Designing a nanobody against an ABM domain-containing protein

How does a binder grip a surface that is part grease, part charge and part bare backbone? This site, on an ABM domain-containing protein from Bacteroidota, sets a helix beside a strand, with leucines among lysines and an arginine. A partner has to cover the nonpolar patches while satisfying the polar groups it hides from water.

The target sequence: MKPATAFPLLLAGALLAYSCSRPAGKAPAAAPQNMMIRLSEIEIEPRYLAEYTAILREESASSVRLEPGVISIYPMQQQAAPQQIRILEIYASQEAYQAHLKTPHFQKYKTSTLPMVKALRLIDMQAIDPATMPALFRKLQR

The starting nanobody: DVQLQASGGGSVQAGGSLRLSCVASQNISKLHLLGWYRQVPGSQRERVALIYGDLTSYAGSVEGRFTISRDNAKNSIYLQMNNLKPEDSAVYYCRASGSRDYWGQGTQVTVSS

Backbone model:
């Protein structure tokens, strides 16, 4: 039987804090080598636009809140053509992306919205300046 | 760059079946949304069937009669069309979406009553 009191609580606490922590103040110069970045371009049948947008808002908010590996699901629409949706997706890793696909909130989104989609393009992207990414969104926090 | 070649159209009597094929010139495993569309002269191209991962979606007029599938090993997308009706007569186009959007050249389906 291992001496449980000999295991340093500081090591376990540090590992948990490191693995669970993504606060902007602790990692100002992030260079995540395994990030998966994608731009989704989605055309929505106009009659479904309001319903789709509501479902997308819920899914994107749930994903960012519940999944530490989802750095961004940031939905946007063209001002002059709101049925033209753009989503900036950033995952911490390929594994984080695969885990995201299995979540109940993503599966509910996909099954509910697939009939509403006229066209979809998923464009793999590379960050030109990944070191600046954390600073960009920190400005919204003040 | 991906090129799509559609085939398998033809003439058939109502109630018959056809299987459309669409062969891609390159690996389709990264093409996330695959589909079939159809167009009658003078009308807009309409969605017939989509496939995304394990999920499929069909136009109401073809649900239960048509089945979309893909075979990544053969770089192919299929549309099995059963119990065909004269209103299914159209040019059928395959579409694949990934980093770019690709269309096949079309294949004619004619269903006689």

Numbering runs sequentially along each chain, rather than by an antibody scheme. The nanobody's CDR3 lies along the target strand, K118 to D124, and its CDR2 rests on helical K110, T111 and L114. All structures and effects on binding here are computed from a prediction of the interface, and none is measured. Each round modifies the working design, the best so far, and is compared with it.

1. What is your best estimate: does L33N/R95M/R100K strengthen, weaken or preserve binding? It weakens it, by this estimate. Beforehand, binder L33 packs against target L120, R95 hydrogen-bonds to the backbone of target K118, and R100 grazes target R121. The variant has no reliable placement. Losing both a greasy contact and a hydrogen bond could be responsible, but the substitutions cannot be separated.

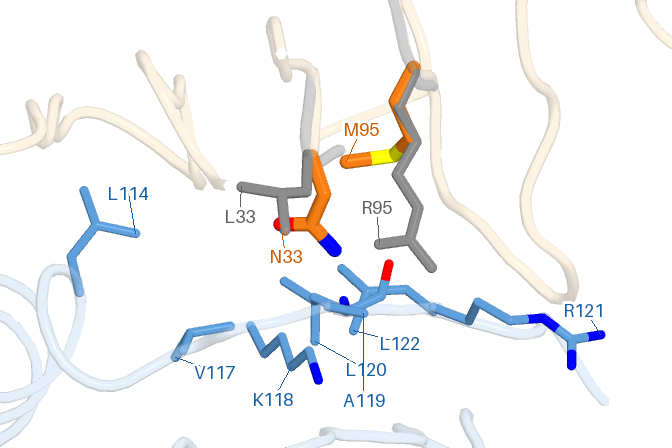
L33N and R95M overlaid on the earlier pose near target K118 to L120, with old side chains gray, new ones orange and target residues blue. Only one of the repeated predictions is pictured each time, with dashes for its possible hydrogen bonds; the discussion ignores those that don't recur across predictions.

2. Is T56R/R95D expected to increase affinity? No, a decrease is expected. Binder T56 only brushes target L114, whereas R95 donates a hydrogen bond to the target backbone. Aspartate is shorter, oppositely charged and unable to donate that bond, which may be why no dependable pose emerges, though R56 could contribute.

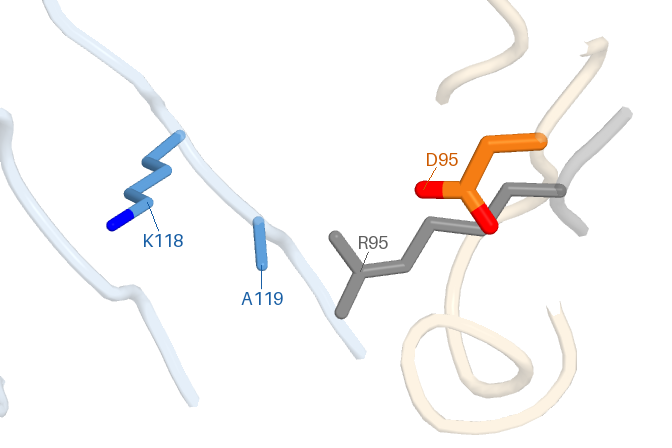
R95D beside target K118 and A119.

3. Does R95L/S97D improve binding, or is it a liability? It is a predicted liability. Binder R95 and S97 hydrogen-bond to the backbone at target K118 and L120. Neither leucine nor a charged aspartate has a side-chain donor to offer, a plausible reason that the variant's position is uncertain.

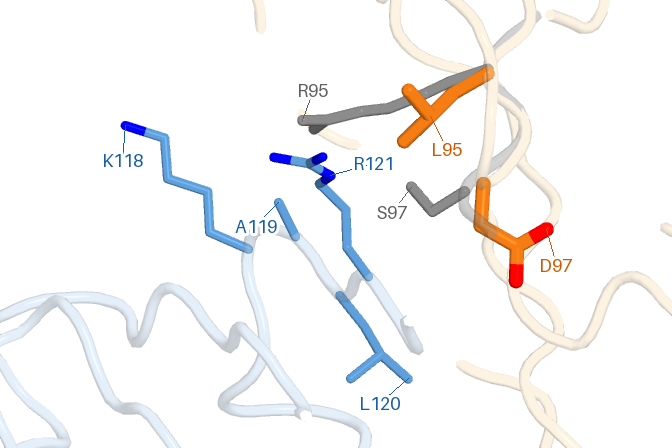
S97D and R95L laid onto the earlier pose along target K118 to R121.

4. Any binding benefit from K30G? None, it is modelled as harmful. Binder K30, in CDR1, has no steady contact with the target, yet the variant cannot be placed with confidence. Glycine may loosen the loop, but the contacts do not explain this result.

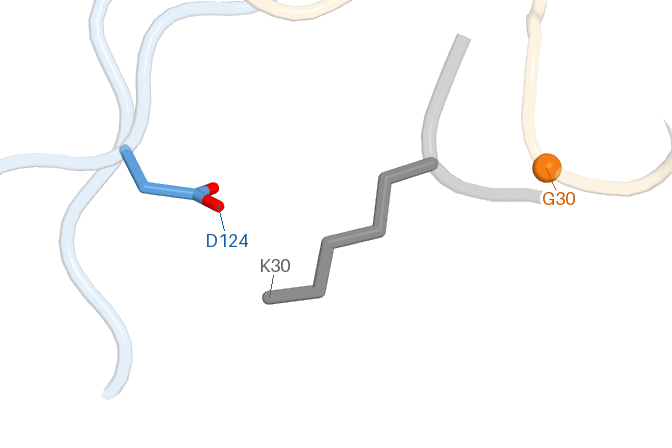
K30G with target D124.

5. Would you estimate that S99L strengthens, weakens or preserves binding? The estimate is that it weakens it, and the pose becomes unclear. Binder S99 hydrogen-bonds with target R121 and pairs backbone to backbone with target L122. Leucine has the same backbone groups, so its greasy side chain is presumably the poor fit.

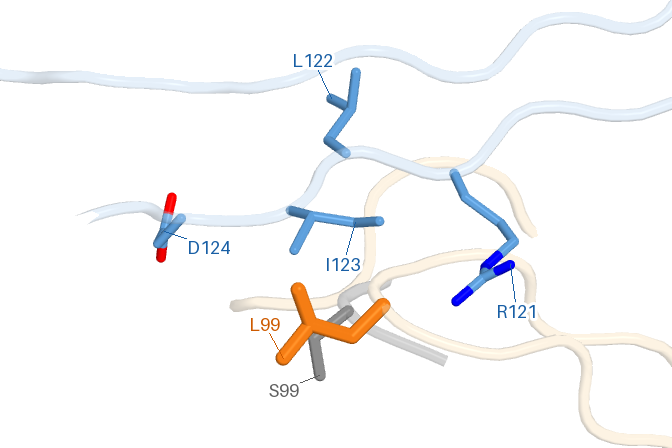
S99L superposed on the earlier pose near target R121 to D124.

6. Should we expect higher affinity from R95I? No, we should expect lower, and here position 95 changes alone. The binder's arginine packs on target A119 and reaches the backbone of target K118. Isoleucine could pack but has no donor for that bond, and no convincing complex results. This suggests that arginine's reach and polar tip matter.

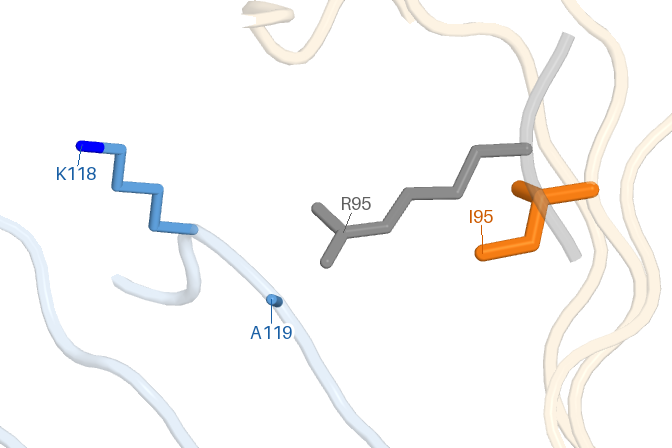
R95I next to target K118 and A119.

7. Is L55P/R95Q an improvement or a liability? Neither, it is predicted to be about neutral. The pose shifts: binder P55 keeps target K110 but loses T111, and Q95 hydrogen-bonds to the backbone of target L120 instead of K118. Binder Y37 and L50 also engage target L120, and H32 gains target M36, while binder R47 loses its bond to target P115. Gains and losses seem to cancel, and the starting nanobody remains the working design.

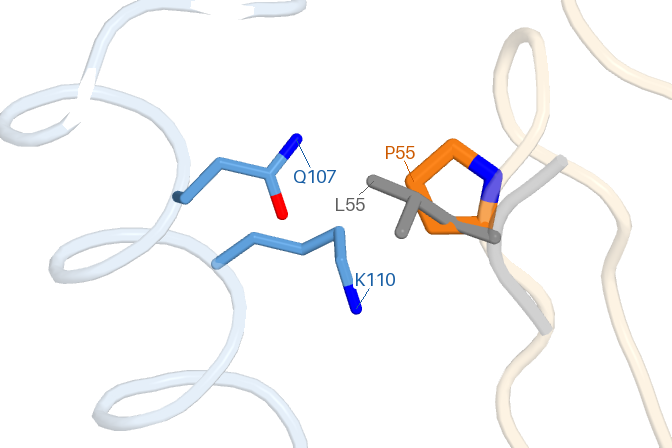
L55P near target Q107 and K110, with the old binder laid onto the new pose.

8. Does S57T/R95N bring any binding benefit? None, the prediction is a loss. Binder S57 sits against target L114, where threonine adds a methyl group. Asparagine at 95 is an amide like glutamine, but may be too short to reach the target strand. Without a trustworthy pose, either substitution could be responsible.

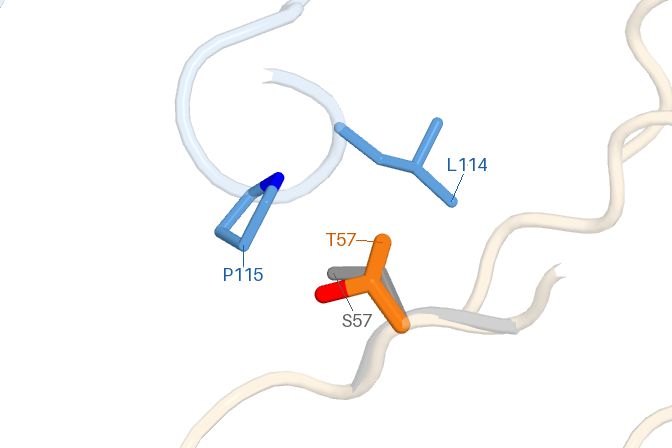
S57T set onto the earlier pose by target L114 and P115.

9. Does H32F/L55Y strengthen, weaken or preserve binding, at your best guess? It weakens it, by this calculation. Binder H32 lies against target L122, and L55 against target K110 and T111. The larger rings might crowd these spots, although the variant is placed too uncertainly to tell.

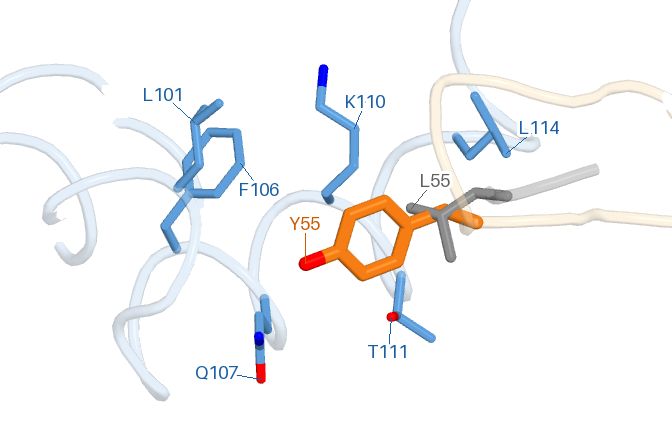
L55Y beside the target helix, including F106, K110, T111 and L114.

10. Is affinity expected to rise with L50F/Y52S/R95T? No, it is expected to fall. Binder Y52 spans target K110, L114 and L120, a patch that serine is probably too small to cover. Binder L50, which skims target L114 and V117, grows bulkier, and position 95 loses its reach. No firm pose remains to apportion the loss.

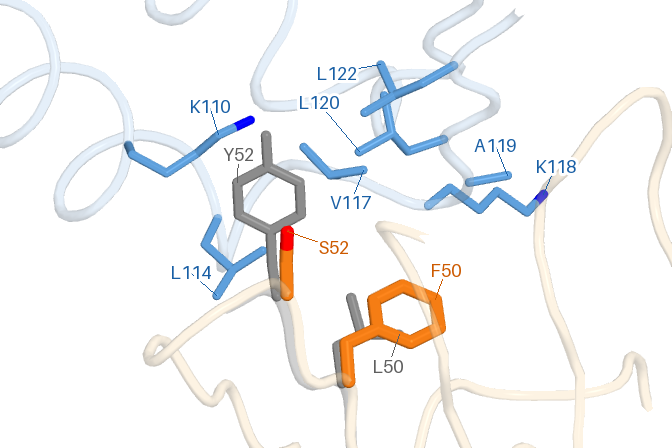
Y52S and L50F overlaid on the earlier pose near target K110, L114, V117 and L120.

11. Does H32V/Y52R help binding, or is it a liability? It helps, as modelled. Binder V32 keeps histidine's contact with target L122 and adds L120, putting a compact nonpolar group against the leucines. Binder R52 covers target K110, L114 and L120 as tyrosine does, probably using its long hydrocarbon stem, despite bringing a like charge near K110. Neither substitution can take sole credit, and both enter the working design.

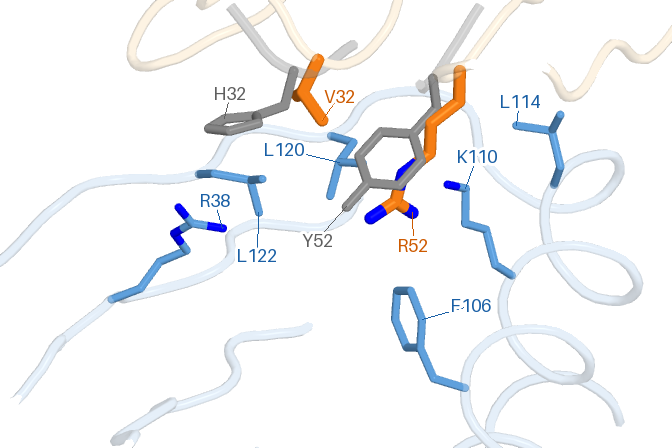
Y52R and H32V with target K110, L114, L120 and L122.

12. Any gain in binding from R95I/S97Y? None, it is a large predicted liability. In the new working design, binder R95 only grazes target K118 and A119, and S97 only grazes L120 and R121. Yet the variant finds no secure pose. Such light contacts hardly explain it, though tyrosine may be too large to sit beside the strand.

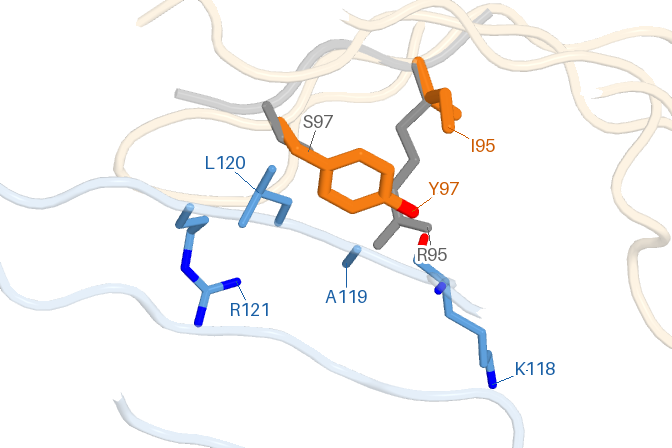
S97Y and R95I superposed on the earlier pose along target K118 to R121.

13. What would you estimate for T56D/S97T: stronger, weaker or unchanged binding? Much weaker, by this estimate, with the pose unresolved. Binder T56 and S97 have only glancing contacts, with target L114 and the target strand respectively. A charge near leucine or a branch near the strand could be costly, but the contacts do not account for so large a drop.

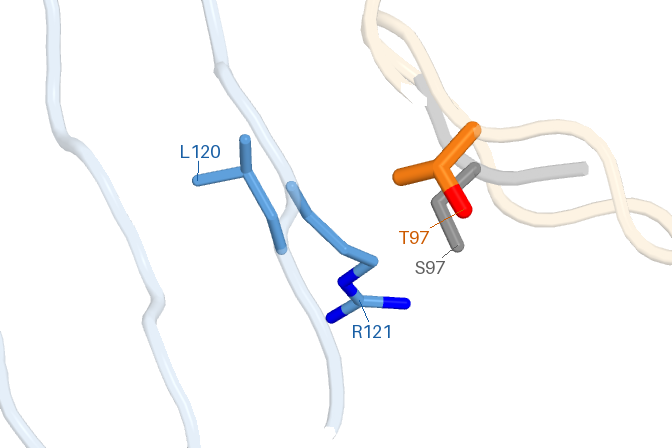
S97T next to target L120 and R121.

14. Is G98S expected to increase affinity? Yes, an increase is expected. Binder S98 keeps glycine's backbone pairing with target L122, and neighboring S99 now packs on target I123. The new side chain makes no evident contact, so it may act by steadying CDR3 against the strand. G98S joins the working design.

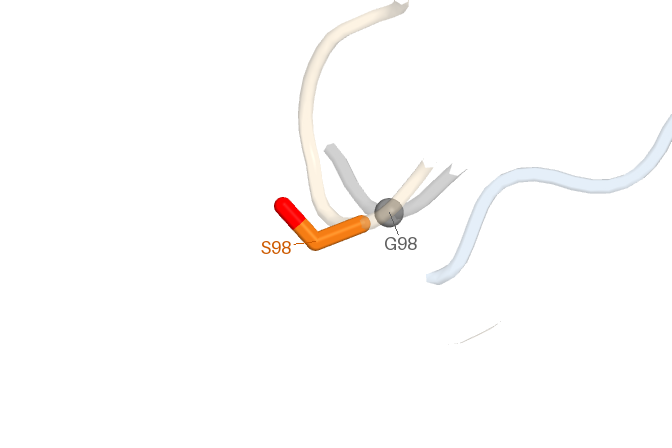
G98S, with no target residue near enough to be drawn.

15. Does K30G/L31F/S99Q improve binding or hinder it? It is predicted to improve it greatly. Where binder S99 packs on target I123, Q99 also reaches target D124, packing against it and hydrogen-bonding to both its backbone and its side chain. Framework R45 gains a bond to target K118. Binder positions 30 and 31 have no steady target contact before or after, which points toward glutamine without isolating it. All three carry forward, even though K30G alone fares worse in round 4.

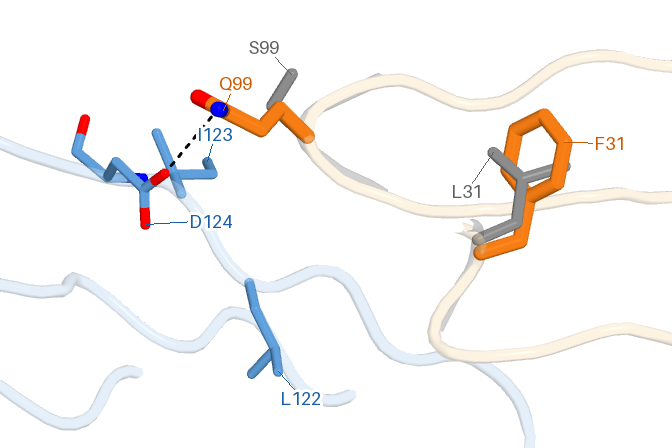
S99Q and L31F with target L122, I123 and D124.

16. Is there any binding benefit in R95W/Q99W? None, a large loss is predicted. Tryptophan replaces both the lightly touching binder R95 and the amide of Q99 that bonds to target D124. Bulky rings may not fit along this strand, and the variant has no credible placement.

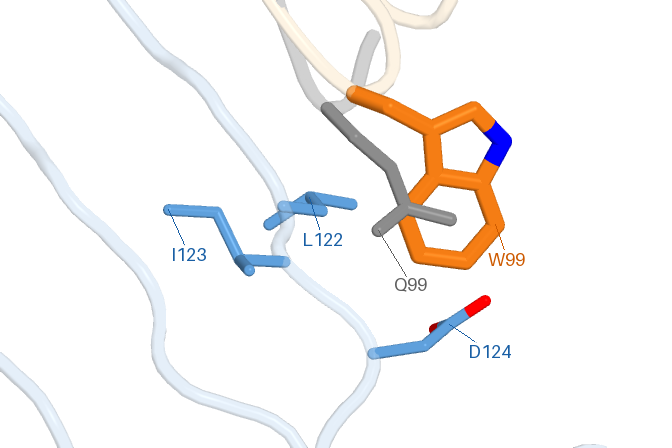
Q99W laid onto the earlier pose near target L122 to D124.

17. Does Q99M strengthen, weaken or preserve binding, by your estimate? It weakens it, by this one. Methionine is about as long as glutamine but lacks the amide. Binder M99 merely brushes target R121 to D124, and the hydrogen bonds to D124 disappear. Length alone appears insufficient here.

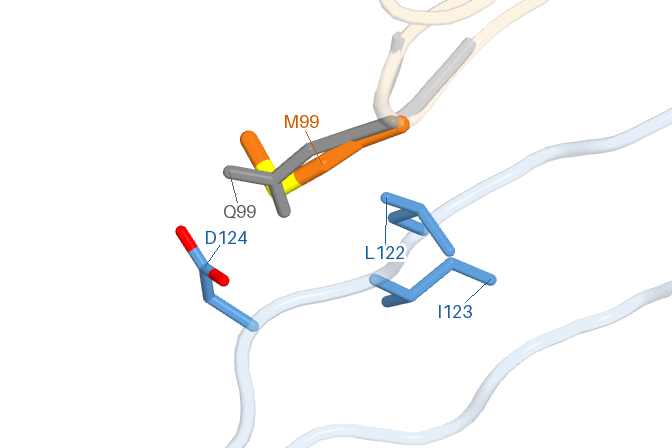
Q99M beside target L122, I123 and D124.

The best design overall comes from round 15 and carries K30G/L31F/H32V/Y52R/G98S/S99Q. Its interface is confidently modelled, and it is predicted to bind far better than the start.

Its sequence: DVQLQASGGGSVQAGGSLRLSCVASQNISGFVLLGWYRQVPGSQRERVALIRGDLTSYAGSVEGRFTISRDNAKNSIYLQMNNLKPEDSAVYYCRASSQRDYWGQGTQVTVSS

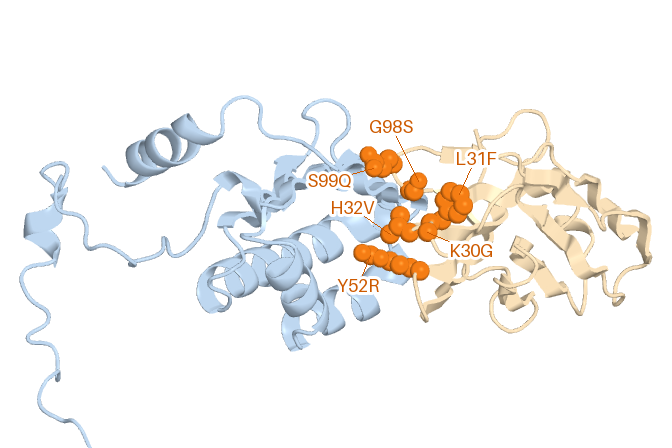
The whole final complex, with the target pale blue, the binder pale orange and side chains that differ from the start as orange spheres.

So what does this target want? Along its strand, the predictions favor backbone pairing from binder S98 to target L122, and a long polar side chain at binder 99, glutamine, to reach target D124. They favor nonpolar cover from binder V32 and L33 over target L120, with V32 extending to L122. Against the helix, they favor a long residue at binder 52 spanning target K110 and L114, flanked by L55 and S57. Framework Y37, R45 and R47 supply hydrogen bonds around target P115 to K118, R47 forms a salt bridge with target E45, and binder D101 rests against target R121.

The predictions disfavor greasy side chains at binder 99 and isoleucine at 95, where arginine persists and only a glutamine-bearing variant holds level. They also lean toward keeping binder S97 small, though its replacements only ever come with other substitutions.